Engineer: How does an antibody grip a surface where exposed strands mix greasy side chains with charged ones, next to a helix? The target is a bacterial WGR domain-containing protein, possibly a single domain of it: MRRSYRIYGIKDGGKEQFVTSVSNAADGKQAHQDMKKQGYFDVLRCRDVLGGLRFEYNLITGKKTA

The starting antibody Fv is: VH: EVQLQQSGPELVKPGASVKMSCKASGYDSILLVLNWVKQSHGKSLEWIGRIESVLDRTFYNQKFKGKATLTVDKSSRTAHMELRSLTSADSALYFCVRLDESATYYDSYWGQGTTVTVSS VL: DILLTQSPAILSVSPGERVSFSCRASQSILKELHWYQQRTNGSPRLVIKYASTLQSGIPSRFSGSGSGTDFTLSINSVESEDIADYYCQQEDVSTTTFGGGTKLEIK

Predicted starting complex, target first:
């Protein structure tokens, strides 16, 4: 199944770290919920396959920050 | 900066199991996304599977389901692959591989490989 | 599953010649195709990423082109250190695929 998005986590303002890739928005939403539940990262960042920023969430506050 | 150190060579008998390790160093090894690759002598690279430790997801090449088991110990930053019911066809060089992607680059980090030799 | 087919199996050229490696995907993978070099007794190393981007530390005689299903790795003047096996690679959500490889020999 082709990748549409790459999901990254950021911890303590550090470098983005690759978590997983997904083929659609619903799987991206599920990854967001799972990462929030796990609590390892402060920020979720989503990029397309060309590296373009698609969105970013603060996982502590739950607010979209980009 | 990311380095992958694999466990030493294994000489084992048919029917046995072997468990090899891959330890990541550098920043944040708790977030391992590791692939495992088989290379038989004189043959091409064959993907075995991937473990995504943040979300506890494991993906296998169908050919290796039932043969290989991938696990990770997050506290020791060590991944393992177990091969069961060994035969001579399992004699090969086995790599662990981290594929890293960011906004500006794609990179790969390969372990040095673990040689498995299955002989009677 | 996506298949990657490399051709030919062996390339044999003289030093200084231009050489091209072919990789064909069974369906479009856009530009998400990477090339690796593996020298004898070594681990593979990345040479070209995203079809055409040269990896840091790789000589500029290496180049890549293509998109969709047809991809080419080229060396514009082969040197003896380029003797190796070359693999194309792609990944999707659940799998990673390598091509069968092309061996480069120098006559």
């Amino acid at each position: 199944m082709r990748r549409s998005y790459r999901i990254y986590g950021i911890k303590d303002g550090g470098k983005e770290q690759f978590v997983t890739s997904v083929s659609n928005a619903a799987d991206g939403k599920q990854a967001h919920q799972d990462m929030k539940k796990q609590g390892y990262f402060d920020v979720l960042r989503c990029r397309d396959v060309l590296g373009g920023l698609r969105f970013e969430y603060n996982l502590i506050t739950g607010k979209k920050t980009a | 900066e990311v380095q992958l150190q694999q466990s030493g060579p294994e000489l084992v008998k048919p029917g046995a199991s072997v468990k090899m390790s891959c330890k990541a160093s550098g920043y944040d090894s708790i977030l391992l996304v590791l692939n495992w690759v088989k290379q038989s002598h004189g043959k091409s690279l064959e993907w075995i599977g991937r473990i995504e430790s943040v979300l506890d997801r494991t993906f296998y090449n169908q050919k290796f389901k039932g043969k290989a088991t991938l696990t990770v110990d997050k506290s020791s930053r060590t991944a393992h692959m177990e091969l069961r019911s060994l035969t001579s066809a399992d004699s090969a060089l086995y790599f662990c591989v981290r594929l890293d992607e960011s906004a500006t680059y794609y990179d790969s980090y390969w372990g040095q490989g673990t040689t498995v030799t299955v002989s009677s | 599953d996506i298949l990657l087919t490399q051709s030919p199996a062996i390339l044999s050229v003289s030093p200084g010649e231009r050489v091209s490696f072919s990789c064909r995907a069974s369906q479009s993978i856009l530009k998400e195709l990477h090339w690796y070099q593996q020298r004898t007794n070594g681990s593979p190393r990345l040479v070209i990423k995203y079809a055409s981007t040269l990896q840091s530390g790789i000589p500029s005689r290496f180049s890549g082109s293509g998109s969709g299903t047809d991809f080419t790795l080229s060396i514009n003047s082969v040197e003896s250190e380029d003797i190796a096996d070359y693999y194309c690679q792609q990944e999707d959500v659940s799998t990673t695929t390598f091509g069968g490889g092309t061996k480069l020999e120098i006559k």

Analyst: It has to cover the nonpolar groups while finding partners for any polar ones it buries. The structures here are predictions, and the binding outcomes are computed from them, not measured. Numbering is sequential along each chain. Binder residues are marked heavy or light, and all others are the target's.

Engineer: Does it bind better with heavy Asp28 to Lys and heavy Glu52 to Ser?

Analyst: No, predicted binding is about the same, so the start remains the running best. Heavy Lys28 leaves Gln17, and the short heavy Ser52 gives up a hydrogen bond to Thr20. New hydrogen bonds elsewhere, to Gln17 and the Phe18 backbone, may compensate.

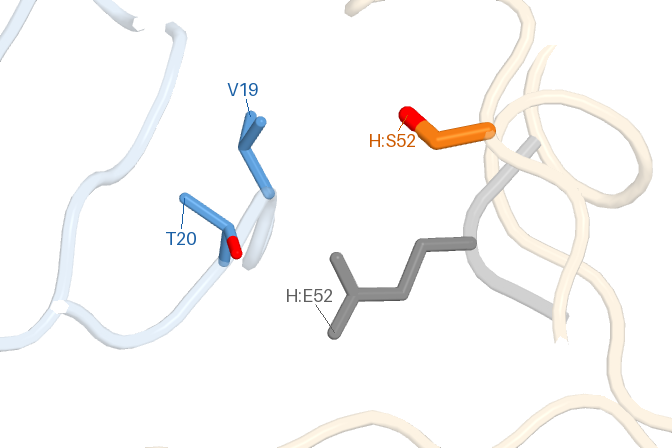
Heavy Glu52 to Ser, with the old side chain gray, the new one orange, and target Val19 and Thr20 blue. These views use one predicted model apiece and draw its polar contacts as dashes; the text goes by what most predictions agree on, which may be fewer bonds.

Engineer: Do light Leu30 to Gly and light Val93 to His reduce the hold?

Analyst: Yes, the modelled hold is reduced. Light Val93 makes a backbone hydrogen bond with Met1 and rests against Arg3, Val22 and Ser23, whereas histidine keeps only Arg3. Light position 30 has no stable contact either way, though glycine could loosen its loop.

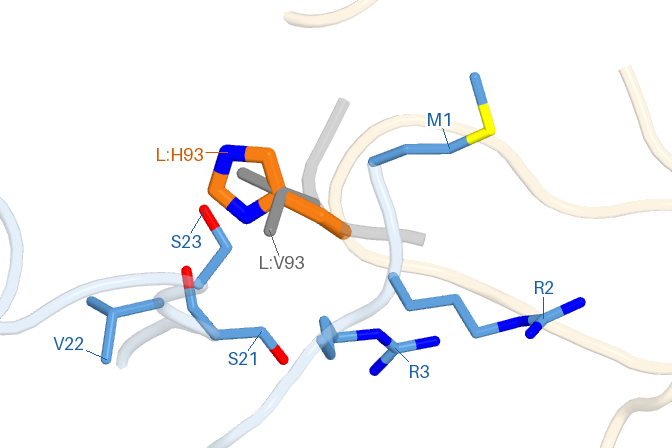
Light Val93 to His beside target Met1, Arg3, Val22 and Ser23.

Engineer: With heavy Glu101 to Phe and light Tyr50 to Ile, is binding tighter or looser?

Analyst: Neither, by prediction. In CDR-H3, heavy Phe101 trades salt bridges with Arg3 and Arg6 for contact with Phe18, while still lying against Arg6. Light Ile50 loses the tyrosine's hydrogen bond to Arg6. Gains and losses may cancel, and neither mutation is kept.

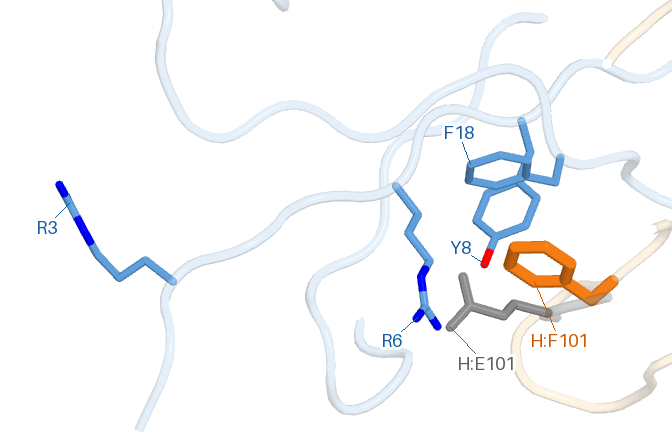
Heavy Glu101 to Phe among target Arg3, Arg6, Tyr8 and Phe18.

Engineer: Say whether heavy Leu34 to Val with heavy Glu101 to Met raises binding.

Analyst: It does in the prediction, and this mutant becomes the running best. Heavy Met101 also gives up the salt bridges and lies against Arg6 and Phe18. Elsewhere, heavy Arg57 gains a salt bridge with Asp27. A flexible nonpolar chain may suit Phe18, but heavy Val34, despite having no lasting target contact, could contribute indirectly.

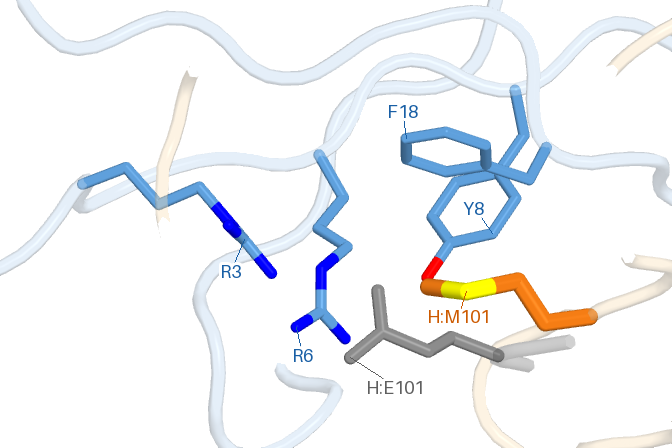
Heavy Glu101 to Met among target Arg3, Arg6, Tyr8 and Phe18.

Engineer: Do heavy Leu55 to Tyr and heavy Met101 to Gln push affinity up or down?

Analyst: Predicted affinity goes far down. Heavy Leu55 in CDR-H2 nestles against Val19 and the helix residues Ala31, Asp34 and Met35. Tyrosine exchanges Met35 for Thr20, and the Asp27 salt bridge disappears. Heavy Gln101 actually adds hydrogen bonds to Arg6 and Tyr8. The ring may fit poorly, or burying the amide may be costly.

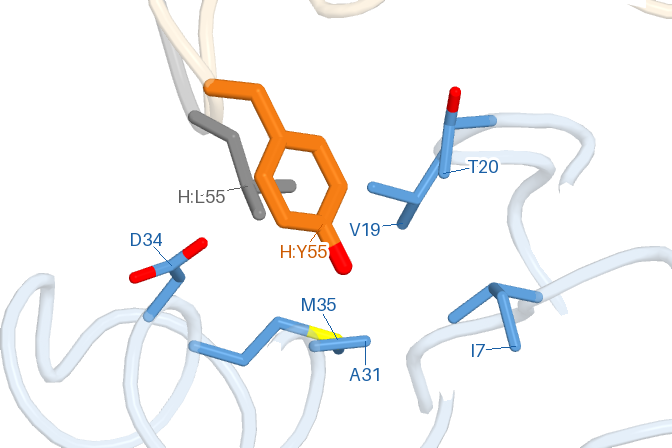
Heavy Leu55 to Tyr near target Val19, Thr20, Ala31, Asp34 and Met35.

Engineer: What would you anticipate from heavy Arg57 to Lys with heavy Met101 to Lys?

Analyst: A predicted improvement, and both join the running best. Heavy Lys57 keeps the hydrogen bond to Thr20 but loses Asp27. Heavy Lys101 stays against Phe18 and adds a backbone-to-backbone hydrogen bond with it. That pairing with the strand may outweigh lost contacts, including others with Arg2 and Arg47, though neither mutation is tested alone.

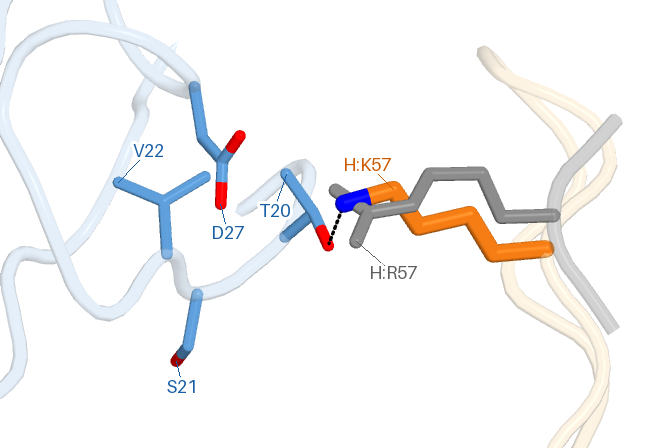
Heavy Arg57 to Lys near target Thr20 and Asp27.

Engineer: Is binding better with heavy Leu32 to Thr and heavy Ser102 to Val?

Analyst: No, it is computed to be worse. Heavy Thr32 bonds to the Phe18 backbone but surrenders leucine's packing against Gln17 and Phe41. Heavy Val102 only grazes Tyr8 and Glu16, where serine sits snugly. Heavy Lys101 and heavy Tyr105 also lose their bonds to the target backbone, suggesting that CDR-H3 shifts.

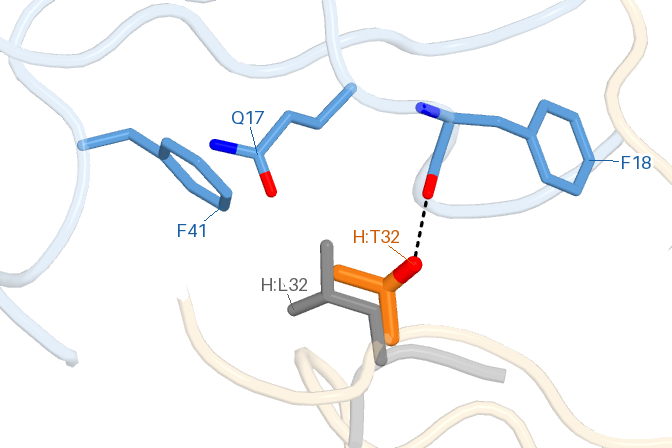
Heavy Leu32 to Thr beside target Gln17, Phe18 and Phe41.

Engineer: Do light Leu30 to Val and light Asp92 to Tyr weaken the hold?

Analyst: Yes, the expected hold is weaker. Light Asp92 forms a salt bridge with Arg2, while the neutral tyrosine merely brushes Arg6. Light Val30 loses a faint contact with Val49 and Leu50. The missing charge pair is a plausible cause.

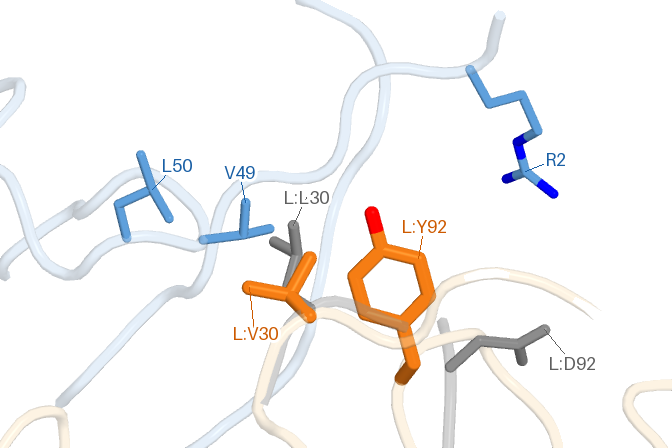
Light Asp92 to Tyr and light Leu30 to Val with target Arg2, Val49 and Leu50.

Engineer: Does the mutant with heavy Val54 to Thr and heavy Tyr105 to Thr bind more tightly or more loosely than the running best?

Analyst: More loosely, as modelled. Heavy Thr54 still meets Val19 and Phe41, but its backbone no longer bonds to Gln38. Heavy Tyr105 lies along Lys15 and bonds to the Glu16 backbone, and threonine seems too short for either. The backbone pairing with Phe18 goes too.

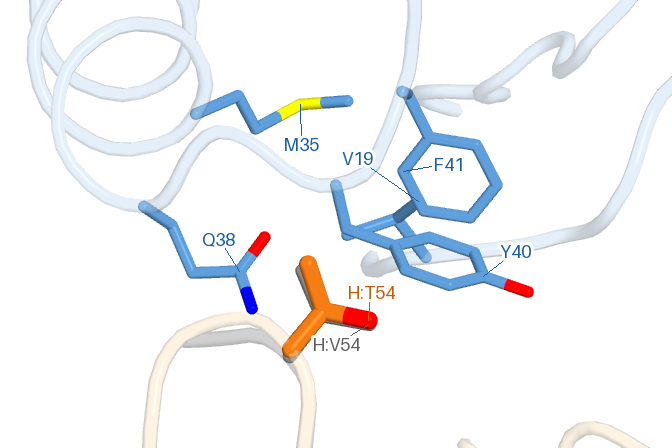
Heavy Val54 to Thr near target Val19, Gln38 and Phe41.

Engineer: Do heavy Leu32 to Pro and heavy Lys57 to Arg raise binding?

Analyst: They don't; they lower predicted binding sharply. Heavy Pro32 loses Phe41 and scarcely reaches Gln17, while heavy Arg57 fails to hydrogen-bond to Thr20. The Phe18 backbone pairing is again lost. Proline's constrained backbone may distort CDR-H1.

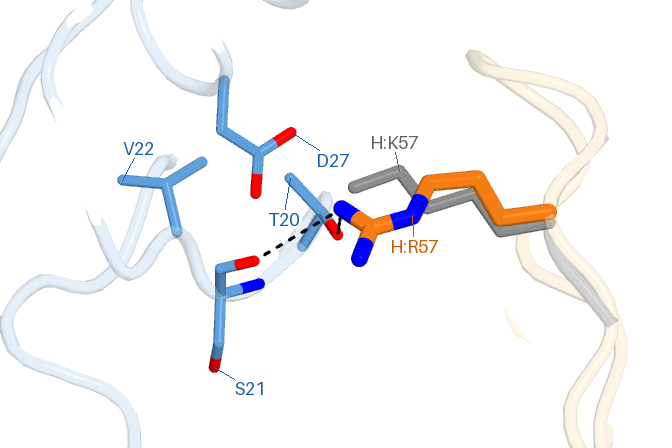
Heavy Lys57 to Arg near target Thr20 and Asp27.

Engineer: Which way do heavy Ser29 to Gly and light Glu91 to Met move affinity?

Analyst: Up, by prediction, making this the running best. Light Glu91 has no settled partner, whereas methionine reaches Phe18, plausibly covering more of its ring. Heavy Asp100 gains a salt bridge with Lys15 and a hydrogen bond to Gln17. Heavy Gly29 stays clear of the target but might let the loops adjust.

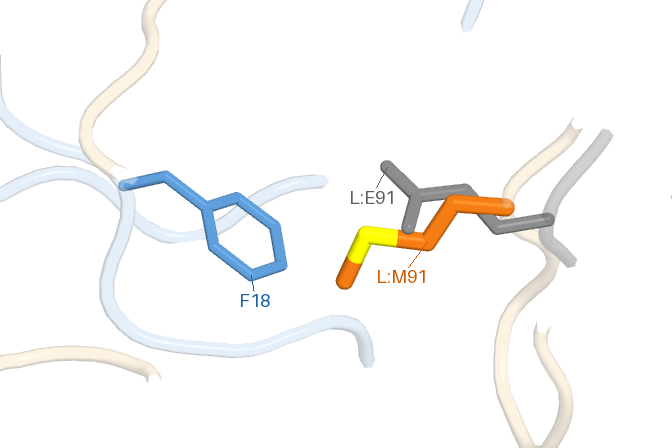
Light Glu91 to Met beside target Phe18.

Engineer: What do you expect from heavy Ser102 to Thr with heavy Tyr105 to Phe?

Analyst: A large computed decline. Heavy Thr102 keeps its contact with Glu16. Heavy Phe105, lacking the hydroxyl, loses the hydrogen bond to that residue's backbone and only skims Lys15. Heavy Asp100 also loses its bond to Gln17. The hydroxyl may anchor the loop, although threonine's added bulk could share the blame.

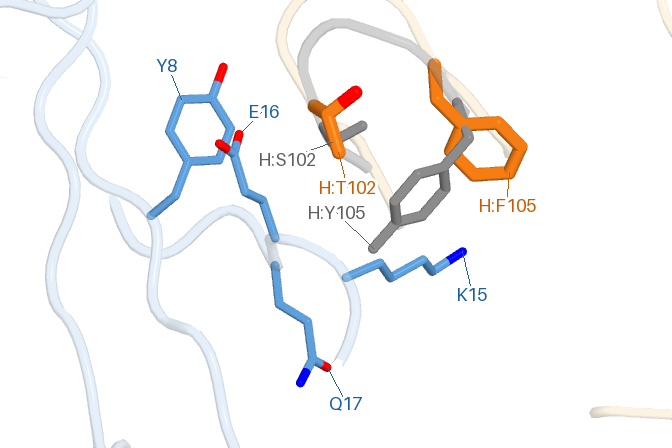
Heavy Ser102 to Thr and heavy Tyr105 to Phe with target Tyr8, Lys15, Glu16 and Gln17.

Engineer: Does it bind better with heavy Ala103 to Glu and light Glu32 to Leu?

Analyst: No, far worse in the prediction. Heavy Glu103 gains contacts with Glu16 and Arg47, but light Leu32 cannot keep the salt bridge with Arg6. Hydrogen bonds to Gln17 and Gln38 vanish as well. Depriving Arg6 of its acidic partner may be costly, especially with heavy Lys101 nearby.

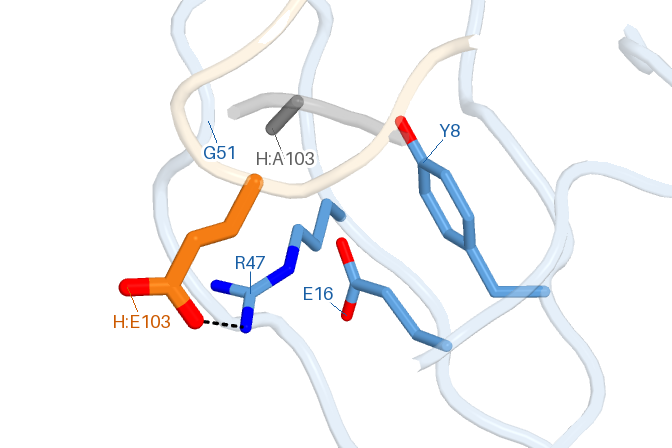
Heavy Ala103 to Glu near target Tyr8, Glu16 and Arg47.

Engineer: Do heavy Lys57 to Arg and light Met91 to Gln reduce the hold?

Analyst: Yes, the predicted hold drops. Heavy Arg57 keeps the Thr20 hydrogen bond and adds polar links to Ser21 and Asp27, but light Gln91 hardly meets Phe18. Nonpolar cover on that ring appears to matter more than the added links.

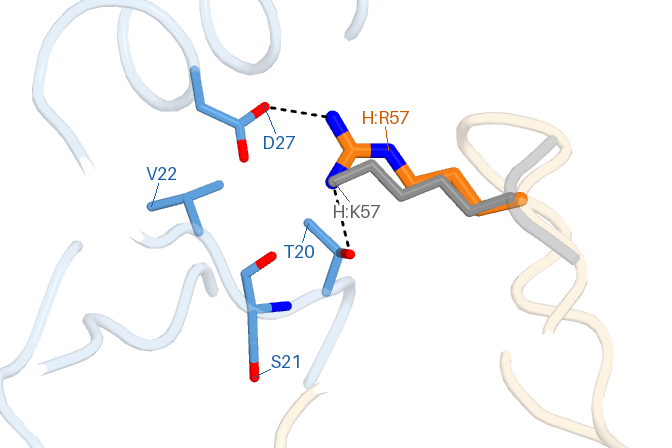
Heavy Lys57 to Arg with target Thr20, Ser21 and Asp27.

Engineer: Is binding tighter or looser with heavy Tyr27 to Glu and light Leu30 to Met?

Analyst: Neither; it is modelled to bind about as well, so the running best stands. Heavy Glu27 loses only a glancing contact with Gln17, and light Met30 rests on Val49 as leucine does.

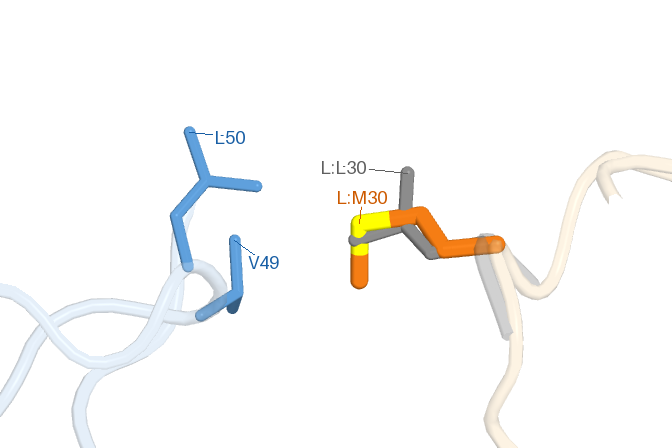
Light Leu30 to Met beside target Val49 and Leu50.

Engineer: Which design comes out best overall?

Analyst: The one carrying heavy Ser29 to Gly, heavy Leu34 to Val, heavy Arg57 to Lys, heavy Glu101 to Lys and light Glu91 to Met. It is predicted to bind far better than the start, with a confidently modelled interface: VH: EVQLQQSGPELVKPGASVKMSCKASGYDGILLVVNWVKQSHGKSLEWIGRIESVLDKTFYNQKFKGKATLTVDKSSRTAHMELRSLTSADSALYFCVRLDKSATYYDSYWGQGTTVTVSS VL: DILLTQSPAILSVSPGERVSFSCRASQSILKELHWYQQRTNGSPRLVIKYASTLQSGIPSRFSGSGSGTDFTLSINSVESEDIADYYCQQMDVSTTTFGGGTKLEIK

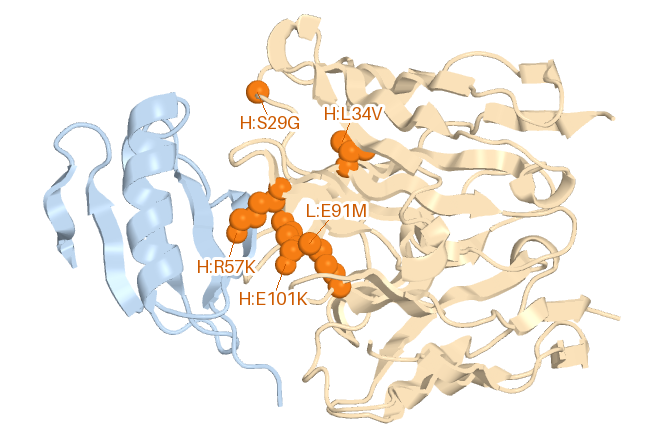
The whole complex, with the target pale blue, the binder pale orange, and side chains that differ from the start as orange spheres.

Engineer: What does this target want from a binder?

Analyst: Because the mutations come in pairs, individual roles are inferences. The predictions favor nonpolar cover on Phe18 from light Met91, heavy Val33 and the long chain of heavy Lys101, whose backbone also pairs with the strand despite the like charge of Arg6 nearby. They favor aliphatic side chains alongside, with heavy Leu32 against Phe41, and heavy Val54 and heavy Leu55 against Val19.

Around that core, they favor matched polar partners: heavy Tyr105 for the Glu16 backbone, heavy Asp100 for Lys15 and Gln17, heavy Glu52 and heavy Lys57 for Thr20, and light Glu32 for Arg6. They disfavor mutants that replace heavy Leu32 or heavy Tyr105, enlarge heavy Leu55, branch heavy Ser102, make light Met91 polar, or remove the charge from light Glu32 or light Asp92.